Scientist: This site on a Bacteroidota 4-hydroxybenzoyl-CoA thioesterase mixes greasy side chains with serines, glutamates and backbone polar groups. How does a 78-residue helical minibinder cover the first while satisfying the rest?

The target sequence is MKRFEYFHTVTFEETNVVGNVYFSNYVKWQGTCREHFLLEKTPQVLQDMENGLALVTLGCSCNYVGELHAFDKVLIAMYLISISQNKLKLKFEYFRGENIVAQGTHEIGFFTRKEERLHPTHIPEYIVSELSFYTLAE

The starting binder is NDEEDEELVEEFKELVEELEELVENGELPPDEETEEAFESLQKNIVLAVYKADDEAFRQIFSILAKKLAKVFNKLKAQ

A model of the two together, with the target as the first chain:
């Protein structure tokens, strides 16, 4: 199956005094990558968000196995791990060239906002359908 | 419901097994028509995961979805 690819160039701001990427930026890139996916593949989500749909990050993880430095070009690959009626779980792999430098997970819950409260809601089917093409084979 | 999901399990199992055999025997070209068939089946299986009320069926459909993705990757590697 496919993987969704997002390319990021590391900036000075993202590095620490030792010169490698500060750990939290990897998680930020998970958010950026999923947002690029939504806008590129499922732009209807913008309309649904205006109508009260809320995507809530339920948890994330990242394991670091290699370093990144300023101006490195990072490929972030996203896959679907699992899906239910109102939640989905994603896998991220981070590459410098052909070498994996990190991997992580990201869980999203779907809610609707009514009267200042969030209620679990079904994932819109168009999102499920598009994500199906990115199913992690393992 | 459970009866519908049992029928889907058998249908998806048969399709995935048939595709796996064809790929293993080198009998499927990795062309656009073949890829579209894999993607269509993949979508239907993942939608079945999403729609299933029973956790046991969700697990079975999830296993089938991952297996089909593996078979497709094998096709593309040829």
């Amino acid at each position: 199956m496919k993987r969704f690819e997002y390319f990021h160039t590391v900036t000075f701001e993202e590095t620490n005094v030792v010169g490698n990427v500060y750990f939290s930026n990897y998680v930020k890139w998970q958010g950026t990558c999923r947002e690029h996916f939504l806008l590129e593949k499922t732009p209807q989500v913008l309309q649904d968000m205006e109508n009260g749909l809320a995507l809530v990050t339920l948890g994330c993880s990242c394991n670091y196995v290699g370093e990144l430095h300023a101006f490195d070009k990072v490929l972030i690959a996203m896959y679907l791990i699992s899906i239910s009626q109102n939640k989905l779980k994603l896998k991220f792999e981070y590459f410098r060239g052909e070498n994996i430098v990190a991997q992580g997970t990201h869980e999203i819950g779907f809610f609707t906002r009514k009267e200042e409260r969030l209620h679990p809601t079904h994932i819109p089917e168009y999102i499920v359908s598009e994500l199906s093409f990115y199913t992690l084979a393992e | 419901n459970d009866e519908e999901d049992e029928e889907l399990v058998e249908e998806f199992k048969e399709l995935v097994e048939e595709l796996e055999e064809l790929v293993e025997n080198g009998e499927l070209p990795p062309d656009e028509e073949t890829e579209e068939a894999f993607e269509s089946l993949q979508k239907n299986i993942v939608l079945a995961v999403y729609k299933a009320d029973d956790e046991a069926f969700r697990q079975i459909f999830s296993i089938l979805a991952k297996k089909l993705a593996k078979v497709f990757n094998k096709l593309k590697a040829q």

Colleague: Its second helix lies along the target helix spanning E125 to F133, and its third reaches target M1 and A137. All structures and outcomes here are computed, with none measured by experiment.

Scientist: Is the design with binder mutations K43Q and K51I predicted to bind more strongly or weakly than the start?

Colleague: Far more weakly. In helix 2, K43 rests against target S129 and F133, while K51 forms a salt bridge with target E125. Losing both positive charges may matter, but no reliable binding arrangement emerges to inspect.

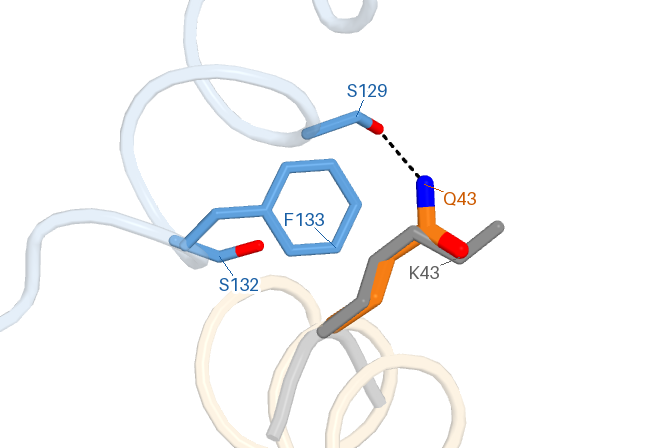
Binder K43Q near target S129, S132 and F133, with the old side chain gray, the new one orange and target residues blue. Here and below, any dashes link polar atoms that lie close in one sampled model; the description keeps to bonds found in a majority of the models.

Scientist: Which way do L47Q and N73I shift predicted affinity?

Colleague: Sharply downward, with no dependable placement. L47 covers target V128, and N73 in helix 3 hydrogen-bonds to the target's M1 backbone. Glutamine makes a greasy contact polar, while isoleucine's side chain cannot hydrogen-bond; either could be responsible.

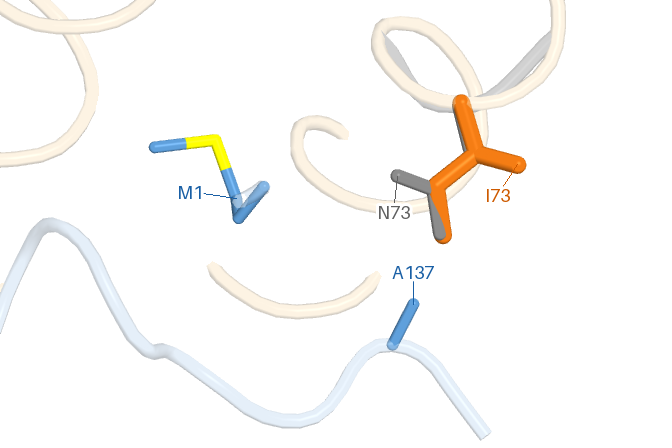
N73I, overlaid on the earlier pose, near target M1 and A137.

Scientist: Do Q42N and F72I give a better predicted binder?

Colleague: No, a much poorer one. Both positions originally touch target M1. I72 still does; the shorter N42 does not, though it keeps the hydrogen bond to target T135 and adds one to the S132 backbone. Thinner cover over the methionine may outweigh that gain.

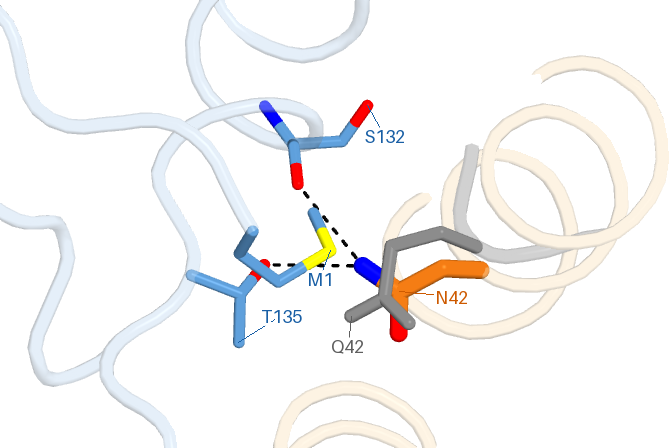
Q42N near target M1, S132 and T135.

Scientist: Is K43L with N73T expected to be stronger?

Colleague: No, far weaker, and its placement is uncertain. Leucine lacks lysine's reach and charge beside target S129 and F133, and threonine may be too short to bond with the target's M1 backbone.

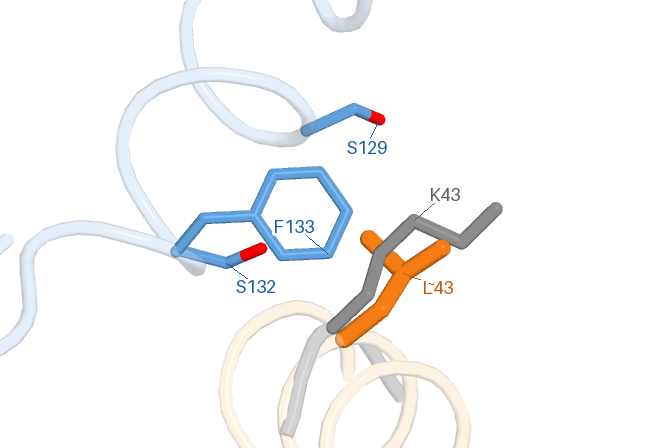
K43L near target S129, S132 and F133.

Scientist: What do E39Q and Y50F do to modelled binding strength?

Colleague: It decreases. Q39 touches target F133 just as E39 does. F50 stays against target Q85, I123 and V128 and adds S84, but loses the E125 contact and tyrosine's hydrogen bond to the I123 backbone. The missing hydroxyl is the likelier cause.

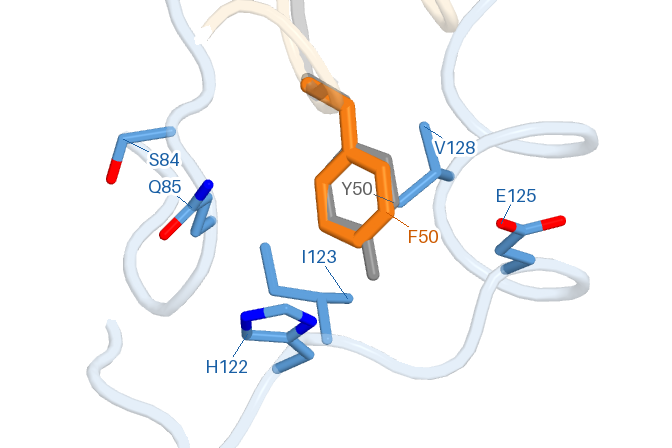
Y50F near target S84, Q85, I123, E125 and V128.

Scientist: Are K43F and K70M predicted to strengthen or weaken binding?

Colleague: They weaken it greatly, leaving no trustworthy pose. A rigid ring may fit poorly where flexible K43 lies across target S129 and F133. K70 only grazes target A137, but its mutation cannot be excluded as a cause.

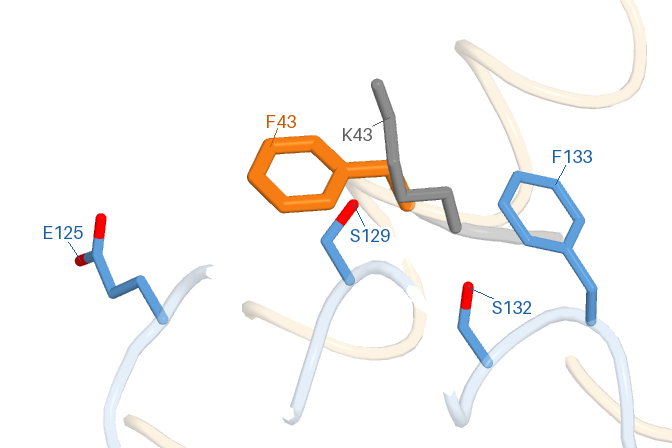
K43F near target E125, S129, S132 and F133.

Scientist: Where does expected affinity go with Q42N and A52T?

Colleague: Steeply down, without a settled pose. A52, in the loop after helix 2, has no persistent target contact. Both designs containing N42 fare badly, suggesting that glutamine's reach toward target M1 matters, though neither isolates it.

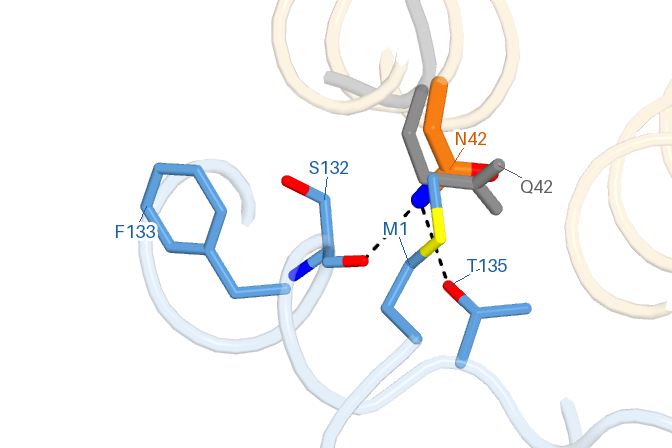
Q42N near target M1, S132, F133 and T135.

Scientist: Would L47K with K66F be a better binder?

Colleague: No, the prediction is much poorer and the docking uncertain. Lysine brings charge to the greasy contact with target V128. K66, in helix 3, only brushes target I81 and L136 through E138, and phenylalanine offers nothing to the acidic end of that stretch.

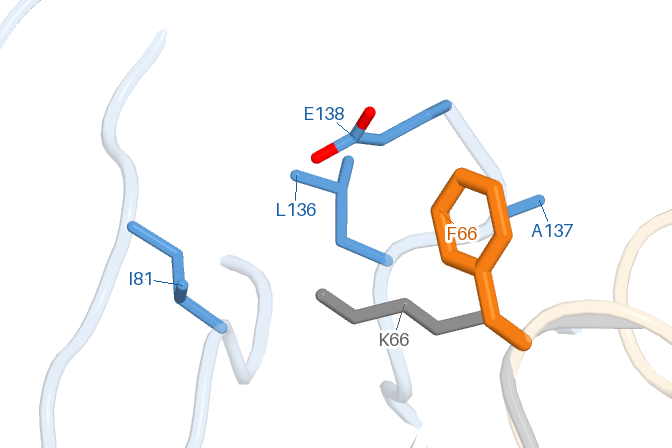
K66F, overlaid on the earlier pose, near target I81, L136, A137 and E138.

Scientist: Is E39A with A69I modelled as stronger?

Colleague: No, far weaker, with no convincing pose. Alanine shortens the side chain that meets target F133. Meanwhile A69, in helix 3, sits against target M1 and A137, where a branched isoleucine may not fit.

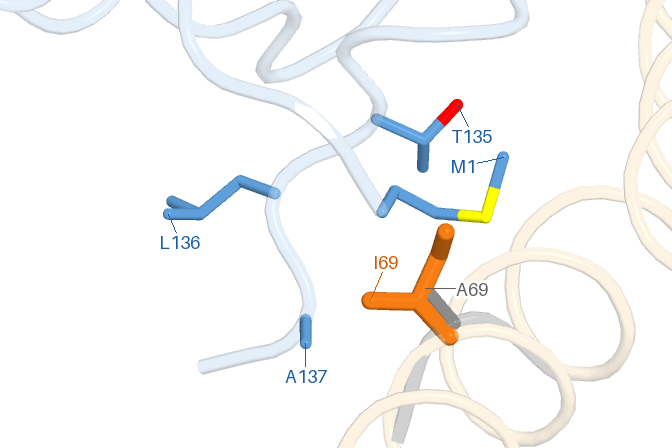
A69I, overlaid on the earlier pose, near target M1, T135, L136 and A137.

Scientist: How do V49K and A52L affect predicted binding strength?

Colleague: It falls heavily, and no clear binding mode remains. V49 in helix 2 contacts target I83, an unpromising neighbour for a long, charged lysine. The original contacts say little about L52. The starting design is still the incumbent.

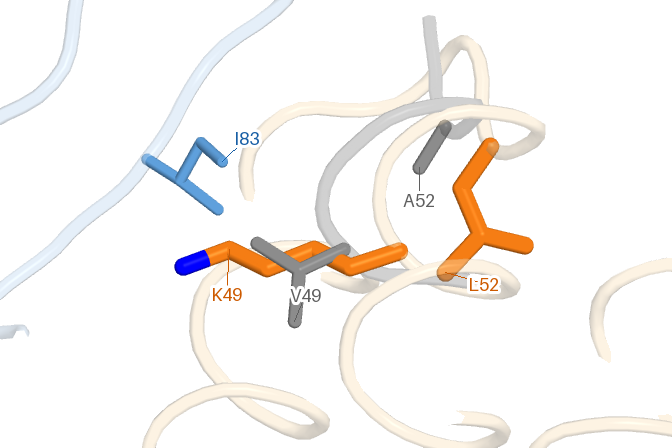
V49K and A52L, overlaid on the earlier pose, with target I83.

Scientist: Is the design with S62N and K66R predicted to be stronger or weaker?

Colleague: Stronger, and it becomes the incumbent. In helix 3, S62 has no lasting contact, whereas N62 hydrogen-bonds to the target's I81 backbone. R66 goes beyond lysine's glancing touch, lying against target E138 with a hydrogen bond between their backbones. Binder R58 also meets target S84, although K51 loses its salt bridge. Better anchoring of helix 3 plausibly explains the gain, which belongs to the pair.

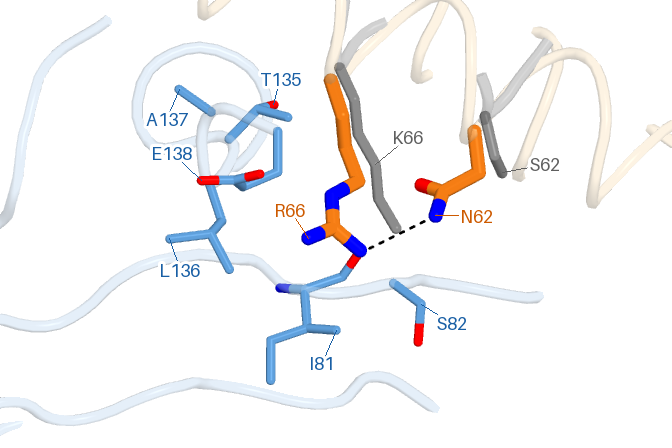
S62N and K66R near target I81, S82, L136, A137 and E138.

Scientist: Which direction does predicted affinity take when Y50R and F72H are added?

Colleague: Neither; it stays about level, so the incumbent remains. R50 keeps the hydrogen bond to the target's I123 backbone and gains a salt bridge with E125, while giving up contact with Q85. H72 still touches target M1, but N62 loses its backbone bond. The gains and losses may cancel.

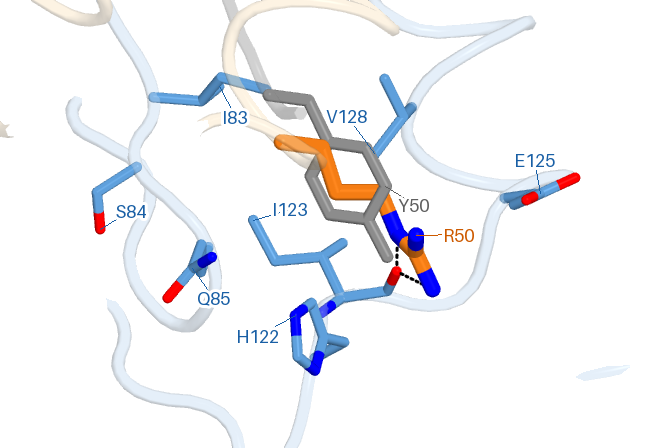
Y50R near target Q85, H122, I123, E125 and V128.

Scientist: Are N1G and V49A expected to improve on the incumbent?

Colleague: Yes, by a wide margin, and both carry forward. Binder position 1 makes no sustained contact either way, and A49 only skims target I83 and S84. Elsewhere, N62 meets target S82 and moves its backbone hydrogen bond from I81 to I83, while R66 gains a salt bridge with target E138. Trimming valine may let the binder settle more snugly, though the glycine's contribution is not separated.

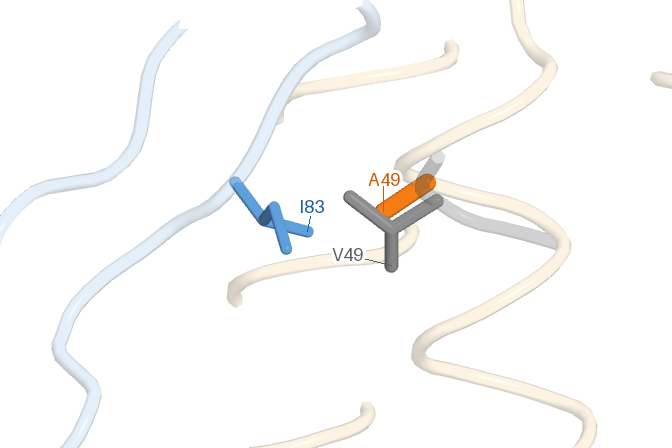
V49A beside target I83.

Scientist: Do K43E and A69L make a stronger predicted binder than this new incumbent?

Colleague: No, a far weaker one that cannot be placed reliably. Glutamate reverses the charge beside target S129 and F133, and leucine may crowd target M1, T135 and A137, which alanine already touches.

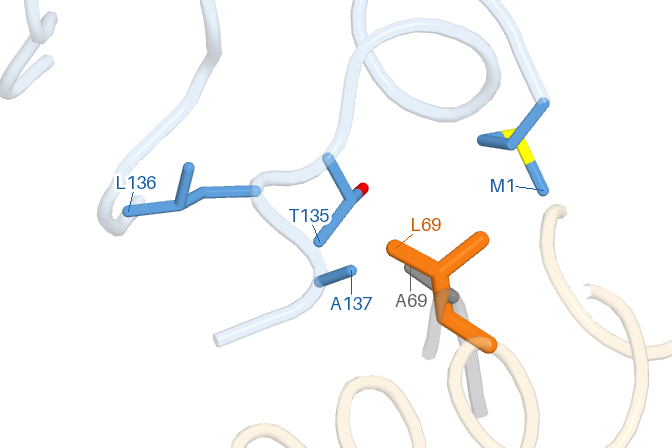
A69L near target M1, T135, L136 and A137.

Scientist: What is the computed impact of R66Q and A69G?

Colleague: Binding strength drops sharply. Q66 retains the hydrogen bond to the target's I81 backbone but loses arginine's contacts with L136 and E138, including the salt bridge. G69 scarcely reaches target M1 and A137, and binder K70 loses A137. Glycine may also loosen the helix.

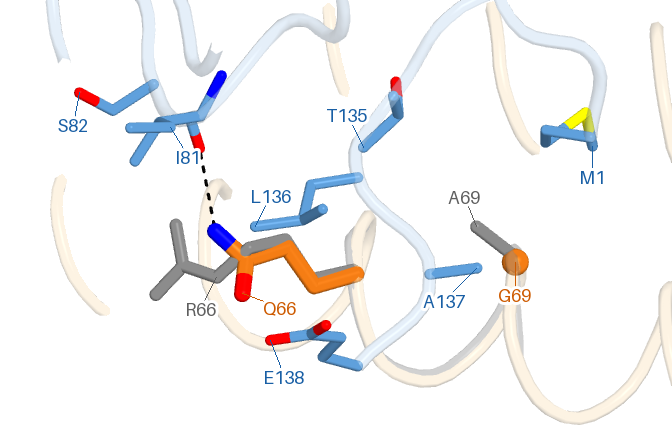
R66Q and A69G near target M1, I81, L136, A137 and E138.

Scientist: With A49P and Y50L, is predicted binding stronger or weaker?

Colleague: Weaker. Both new residues touch target I83, but L50 lacks the hydrogen bond to the target's I123 backbone, and binder D53 loses its bond to target Q85. Proline could also distort helix 2.

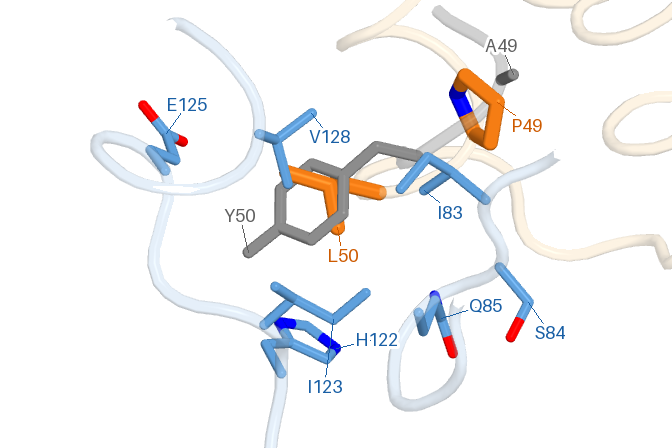
A49P and Y50L near target I83, Q85, I123, E125 and V128.

Scientist: Which design is best overall?

Colleague: The one carrying N1G, V49A, S62N and K66R. It is predicted to bind far better than the start, with a confidently modelled interface.

Its sequence is GDEEDEELVEEFKELVEELEELVENGELPPDEETEEAFESLQKNIVLAAYKADDEAFRQIFNILARKLAKVFNKLKAQ

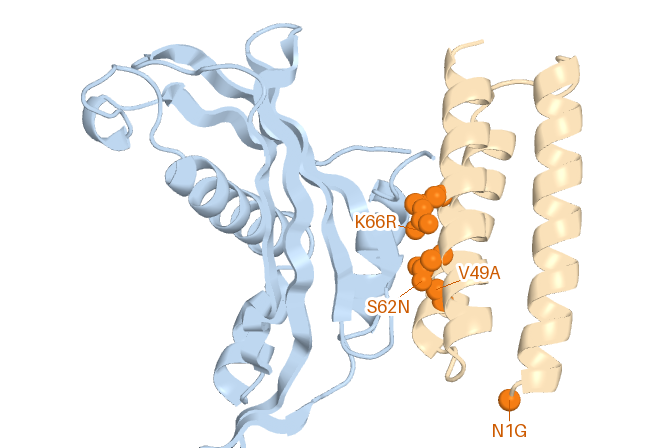
The final complex, with the target pale blue, the binder pale orange and side chains that differ from the start as orange spheres.

Scientist: So what does this target want from a binder?

Colleague: Every design pairs its mutations, so individual preferences are inferred. In helix 2, the predictions favor Q42 reaching target M1 and T135, K43 across target S129 and F133, and hydrophobic L47 on target V128. They favor a small residue at binder position 49, and at 50 a long hydrogen-bond donor for the target's I123 backbone: tyrosine, or possibly arginine.

In helix 3, they favor N62 bonding to the backbone of the target strand, R66 pairing with target E138, alanine at 69, and F72 and N73 against target M1. They disfavor shortening 42, replacing K43, making 47 polar, removing the donor at 50 or the charge at 66, and putting either bulk or glycine at 69.